A binder for the large ribosomal subunit protein uL11 of Liberibacter asiaticus faces a chemically mixed site. A strand rich in threonine and serine offers hydrogen bonds, while nearby alanines, aromatic rings and a methionine offer nonpolar surface. The problem is to cover that surface without stranding polar groups away from water.

Target sequence: AKVVSRIVKLQIESGSAKPSPPVGPAIGQAGIPIMAFCKAFNAATEGMEKGIPIPTTVTCYKDKSFTFTMSQPPVSFFLKKEVGIKSGSKLPGKESCGSITRENIRKIAQLKMQDMGAIDIEGAMRMVEGSACSMGISVVD

Starting binder: SRRRRLRRAFRRQLRRAVRRLRRAAREFGPESAPPEVLRVPGYGLPFVIAYVRDEGGEPVPLDEDYVESVMETLDRRLDAQ

Backbone model:
Amino acid sequence: AKVVSRIVKLQIESGSAKPSPPVGPAIGQAGIPIMAFCKAFNAATEGMEKGIPIPTTVTCYKDKSFTFTMSQPPVSFFLKKEVGIKSGSKLPGKESCGSITRENIRKIAQLKMQDMGAIDIEGAMRMVEGSACSMGISVVD
Amino acid sequence: SRRRRLRRAFRRQLRRAVRRLRRAAREFGPESAPPEVLRVPGYGLPFVIAYVRDEGGEPVPLDEDYVESVMETLDRRLDAQ
């Protein structure tokens, strides 16, 4: 097997990998042809809505070959999109910046469960609700 | 075992994907070989592999050593769950 030279963890918006920071320096320091990575990422995310933040783990081998994996977007992205806001409340707990139903929380939790290991749906929902509260989003039935 | 069956299926997909990459690079040039996306049932977003050249313009080998290296990366991800 090839020697792993570096594992690089980045968050990259779908369709938007460019050789500029933060992608270029991170990938370049690993010795990987920066444009080869960017083209592969953009092609792999081509069918997705643009601008979705994708947590990405790049395994870089010493001979400059690589593979990468992508995870589901952060819970905050899904919450913002569902509520229709750009950012959360500046005063969480004092000021609500939107509301979300428990059914939509369940849908987000089901999607994120692919990343969450051995957590059940109720636990995943509690985590999503916690994130919503931290952002100042009210949970309604 | 479920893990053994999963690894066997993924390795088969990976070998096919490597062959497709090498064929596309021969027929259309390395810059035109689209990346391959490999999915594992019940696993998060997929693995992606791509054809590359080093800084000297030489193709980086996508061979059985590469296949085994990606399998080791899969194993690390499965072990982390």

Every structure and effect reported here is computed from a model of the interface, and none is measured.

Initially, the binder's second strand pairs with target F68, and its second helix lies against target A1, K2, Y61 and T67. Each mutant is compared with the parent sequence, the best design so far, and its swaps are kept only if it improves on that parent. Swaps always refer to the binder.

## Mutant 1

Against the target, L45W/D65E/Y66N is predicted to perform far worse than the parent sequence. No reliable complex emerges. In the parent, binder L45 rests on target M70, S71 and Q72, D65 hydrogen-bonds to target A1, and Y66 covers target K2, Y61 and S65. Losing that broad aromatic contact is one plausible cause.

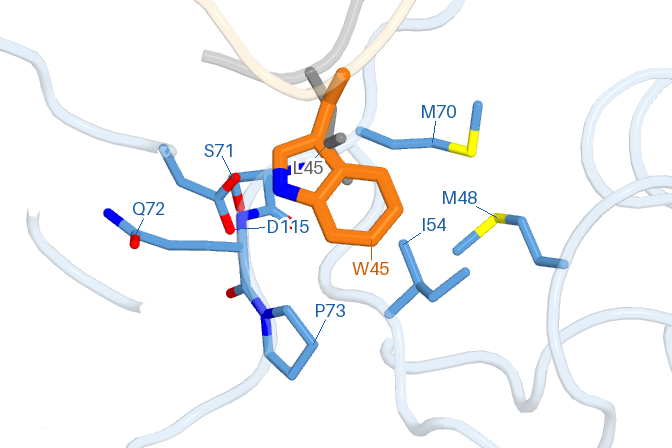
L45W near target M70, S71 and Q72, with the old side chain gray, the new one orange and target residues blue. In every panel, a dashed line is a polar contact in that particular model; the text follows the consensus of the predictions, so the two can differ.

## Mutant 2

L45T/P46T/D65W stabilizes the modelled complex and becomes the parent sequence. Binder T46 gains a backbone hydrogen bond with target M70, plausibly because threonine has the amide hydrogen that proline lacks. Binder T45 shifts to target T69, and W65 trades the hydrogen bond to target A1 for packing on K2. The credit cannot be divided among the swaps.

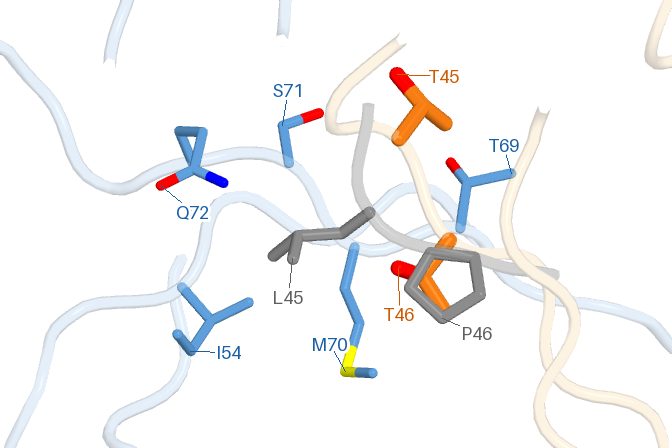
L45T/P46T beside target T69, M70, S71 and Q72.

## Mutant 3

Once V52E/V70S is introduced, the design is expected to bind much more weakly, and its placement becomes uncertain. The parent's V52 touches target P33 and S65, and its V70 touches target T67. Both replacements are polar and would probably be harder to bury.

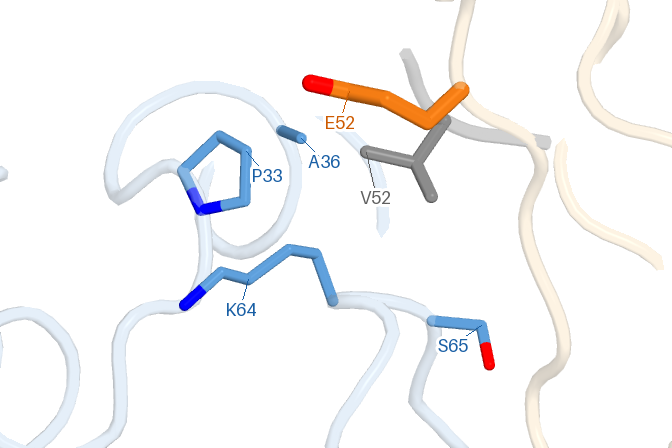
V52E, overlaid on the parent's pose, near target P33, K64 and S65.

## Mutant 4

With Y43H/S69K/R77L, the binder likely ranks alongside the parent sequence. Binder H43 settles against target D115, which tyrosine only grazed. Binder K69 loses serine's hydrogen bond to target K2 but packs on target V3 and Y61, while L77 gives up arginine's bond to target T69. Either these bonds matter little or the new contacts compensate.

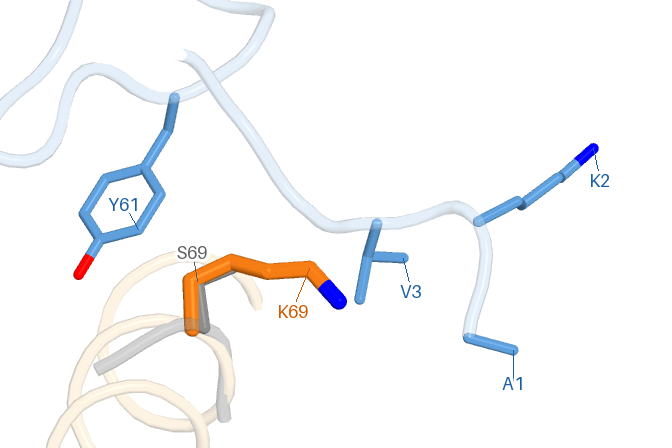
S69K among target A1, K2, V3 and Y61.

## Mutant 5

With F47I/A50N, the predicted interaction is severely undermined. Binder I47 still contacts target T69, and N50 now presses on target A40, but binder R77 loses its hold on target T69. Isoleucine may cover the strand less well than a flat ring, or the polar asparagine may be poorly suited to an alanine neighbor.

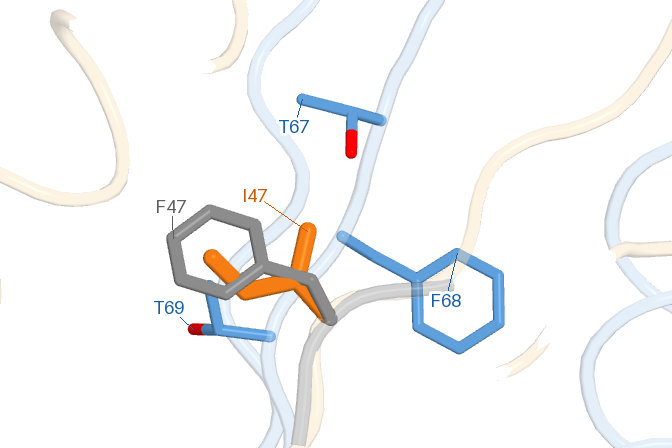
F47I beside target T67, F68 and T69.

## Mutant 6

V70N/E72Q fares far worse than the parent sequence in the prediction, with no dependable binding geometry. Binder E72 had rested on target A1, and V70 on target T67. A polar residue at binder position 70 again accompanies a large loss, suggesting that this contact wants a nonpolar group.

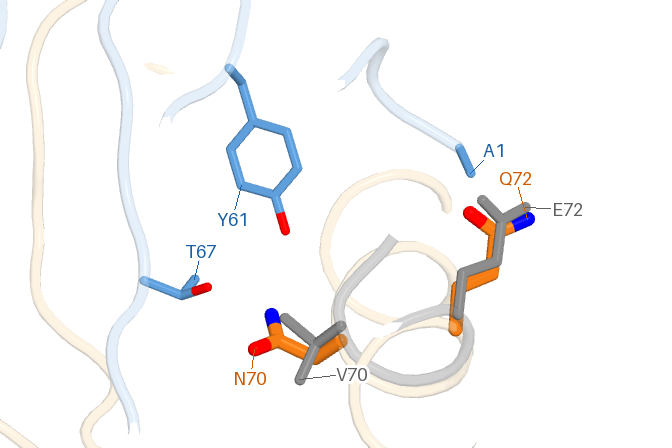
V70N/E72Q near target A1, Y61 and T67.

## Mutant 7

F47N/E68F greatly destabilizes the computed complex, leaving the binder without a clear position. The parent's E68 only brushes target A1, whereas its F47 lies on target T69. Replacing that ring with a small amide seems the likelier cause.

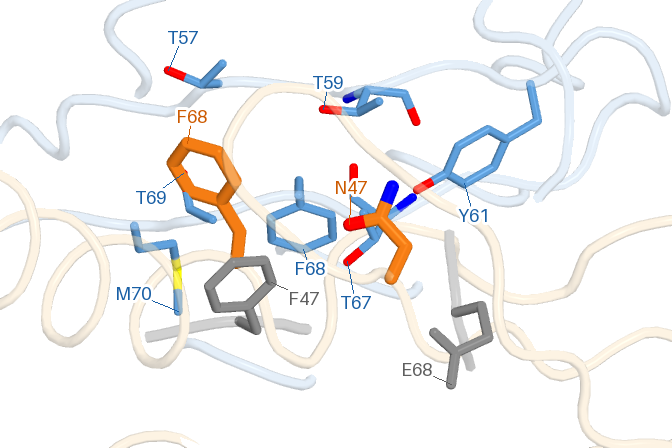
F47N/E68F, overlaid on the parent's pose, with target Y61, T67, F68 and T69.

## Mutant 8

Introducing P35V/S69I gives a much weaker predicted binder with no trustworthy pose. Binder P35 had fitted against target A40 and A43, and S69 had hydrogen-bonded to target K2. Since lysine is tolerated at position 69, size alone is a poor explanation. Isoleucine's branching or the loss of proline's rigidity may matter more.

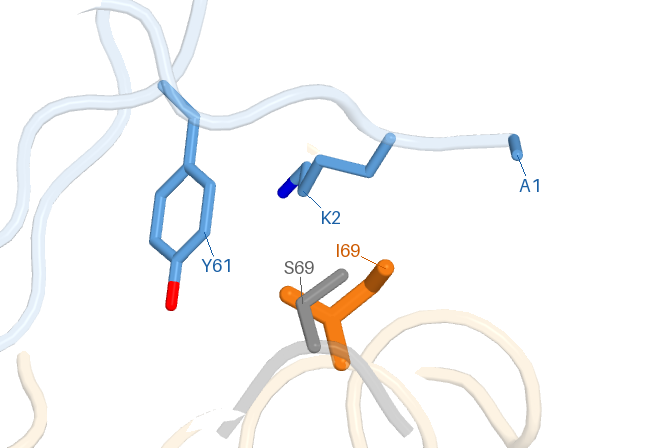
S69I near target A1, K2 and Y61.

## Mutant 9

With T45L/T46W, the binder likely ranks above the parent sequence, which it now replaces. Binder W46 keeps the backbone bond with target M70 and extends its packing to target Q72, while the restored L45 makes only glancing contact. Binder F47 and T73 also gain contacts with target T67 and T59, respectively, so the benefit may be spread along the interface.

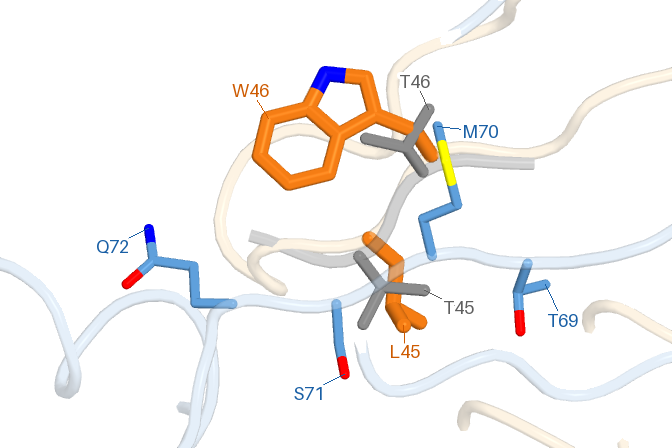
T45L/T46W beside target T69, M70, S71 and Q72.

## Mutant 10

V37R/E55D/E68D leaves the predicted interaction essentially undisturbed. Where valine packed on target A44, binder R37 hydrogen-bonds to that residue's backbone and reaches target M70. The shorter D55 largely withdraws from target K64, and D68 remains peripheral. These positions appear to allow some variation.

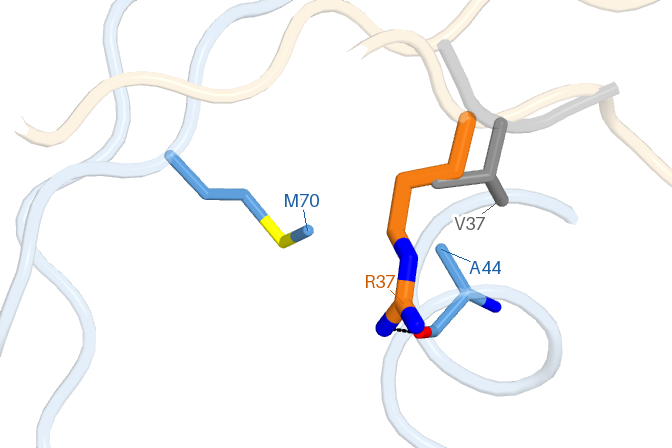
V37R near target A44 and M70.

## Mutant 11

Against the target, G42T/V48I/V70Y is modelled as far inferior to the parent sequence, and no convincing complex forms. Binder G42 had only skimmed target G117, but V48 sat against target A44 and F68, and V70 against target T67. All three swaps add bulk, so crowding is a reasonable suspicion.

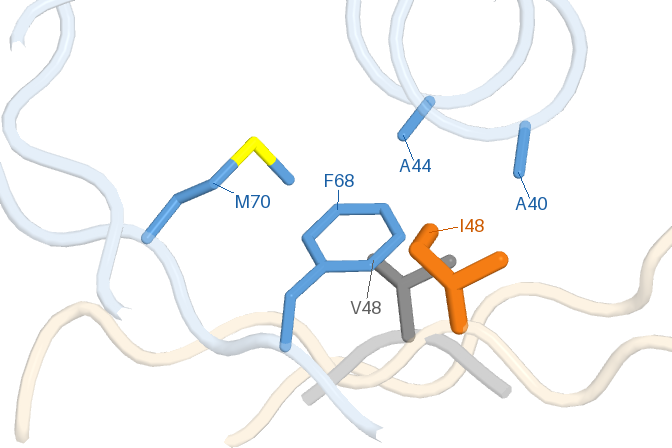
V48I among target A40, A44, F68 and M70.

## Mutant 12

G44A/D54R/E68Q strongly destabilizes the predicted complex, whose arrangement becomes unclear. None of the three original residues makes a firm target contact, so contacts do not explain the result. Binder G44, close to target M70 and D115, may allow a loop conformation that alanine resists.

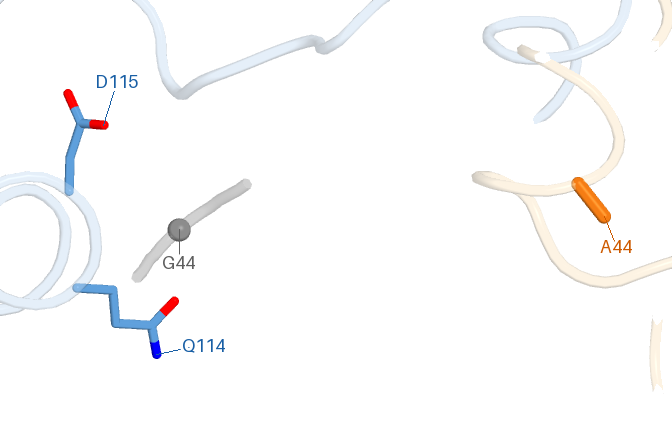
G44A, overlaid on the parent's pose, near target Q114 and D115.

## Mutant 13

Once A50V/E55D is introduced, predicted binding is neither tighter nor weaker. Binder V50 packs on target A40 and F66, which alanine scarcely reached. However, binder V52 loses target P33 and S65, V60 loses target D63, and D55 retreats from target K64. The gains and losses may cancel.

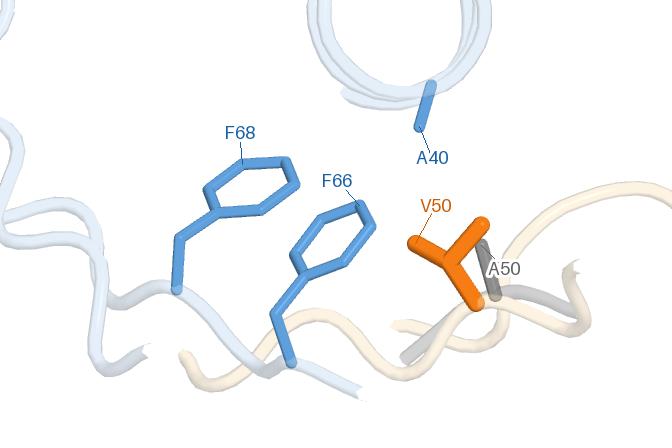
A50V beside target A40, F66 and F68.

## Mutant 14

With R39K/L45H/F47Y, the binder likely ranks far below the parent sequence, and it cannot be placed reliably. The parent's R39 and L45 touch the target only lightly, whereas its F47 lies across target T67 and T69. Tyrosine keeps the ring, but its hydroxyl may lack room or a partner.

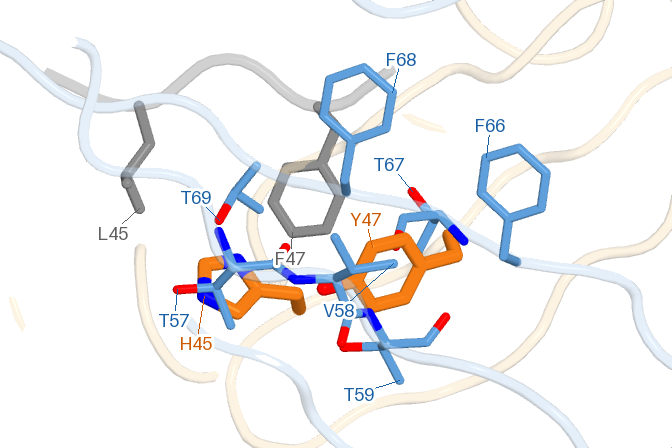
L45H/F47Y, overlaid on the parent's pose, with target T57, T59, T67 and T69.

## Mutant 15

With W46T/W65D/T73L, the modelled interaction stays about as strong as the parent's. Binder T46 loses target Q72 but keeps the backbone bond with target M70. Binder D65 regains its hydrogen bond to target A1, while L73 forfeits threonine's bond to target Y61. Neither tryptophan appears essential, which hints that the backbone pairing matters more.

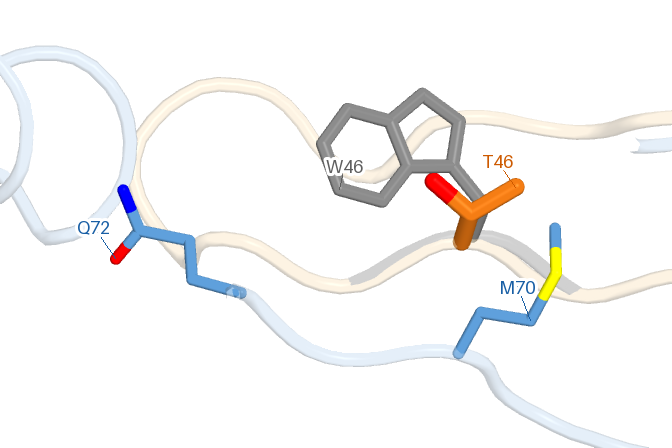
W46T beside target M70 and Q72.

## Mutant 16

G44Y/W46V/Y66N is predicted to perform far worse than the parent sequence, with no well-defined complex. Valine could still supply the backbone bond from binder position 46 to target M70. Suspicion therefore falls more on the bulky replacement for binder G44, or on the loss of Y66 and its packing against target K2, Y61 and S65.

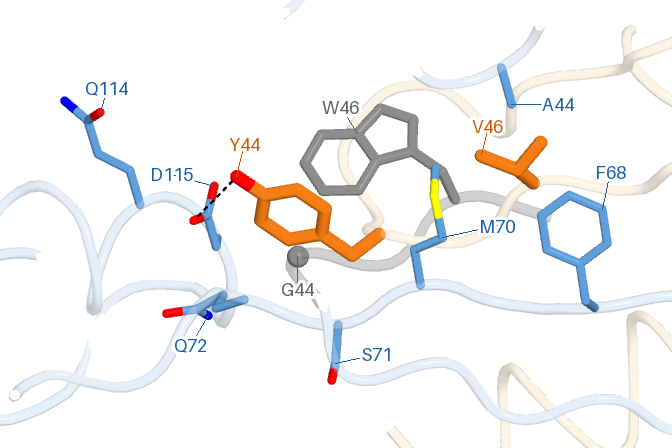
G44Y/W46V near target M70, Q72, Q114 and D115.

## The resulting design

The best design is mutant 9, predicted to bind far better than the starting binder. Because position 45 returns to leucine, its only net swaps are P46W/D65W.

Final binder: SRRRRLRRAFRRQLRRAVRRLRRAAREFGPESAPPEVLRVPGYGLWFVIAYVRDEGGEPVPLDEWYVESVMETLDRRLDAQ

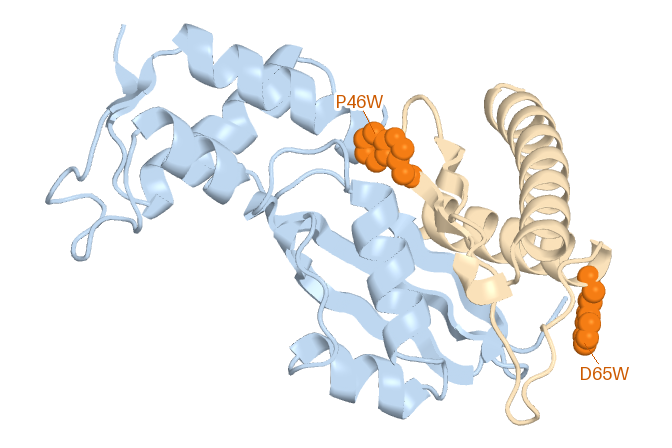
The final complex, with the target pale blue, the binder pale orange and side chains that differ from the start as orange spheres.

The predictions favor a binder strand that pairs with the target's backbone, from binder V48 to target F68 and from binder position 46 to target M70. Tryptophan or threonine serves at position 46, where proline lacks this bond. Around the pairing, they favor phenylalanine at binder position 47 over target T67 and T69, compact valines at 48 and 70, and tyrosine at 66 against target Y61. Binder P35 and V52 are worth keeping for their nonpolar contacts, while positions 37, 55, 65, 69, 73 and 77 accept at least one alternative.

The models argue against replacing binder F47, Y66 or the loop glycine G44, and against polar or bulky residues at position 70. Each of these swaps occurs only alongside others, so the cautions rest on recurring patterns rather than isolated effects.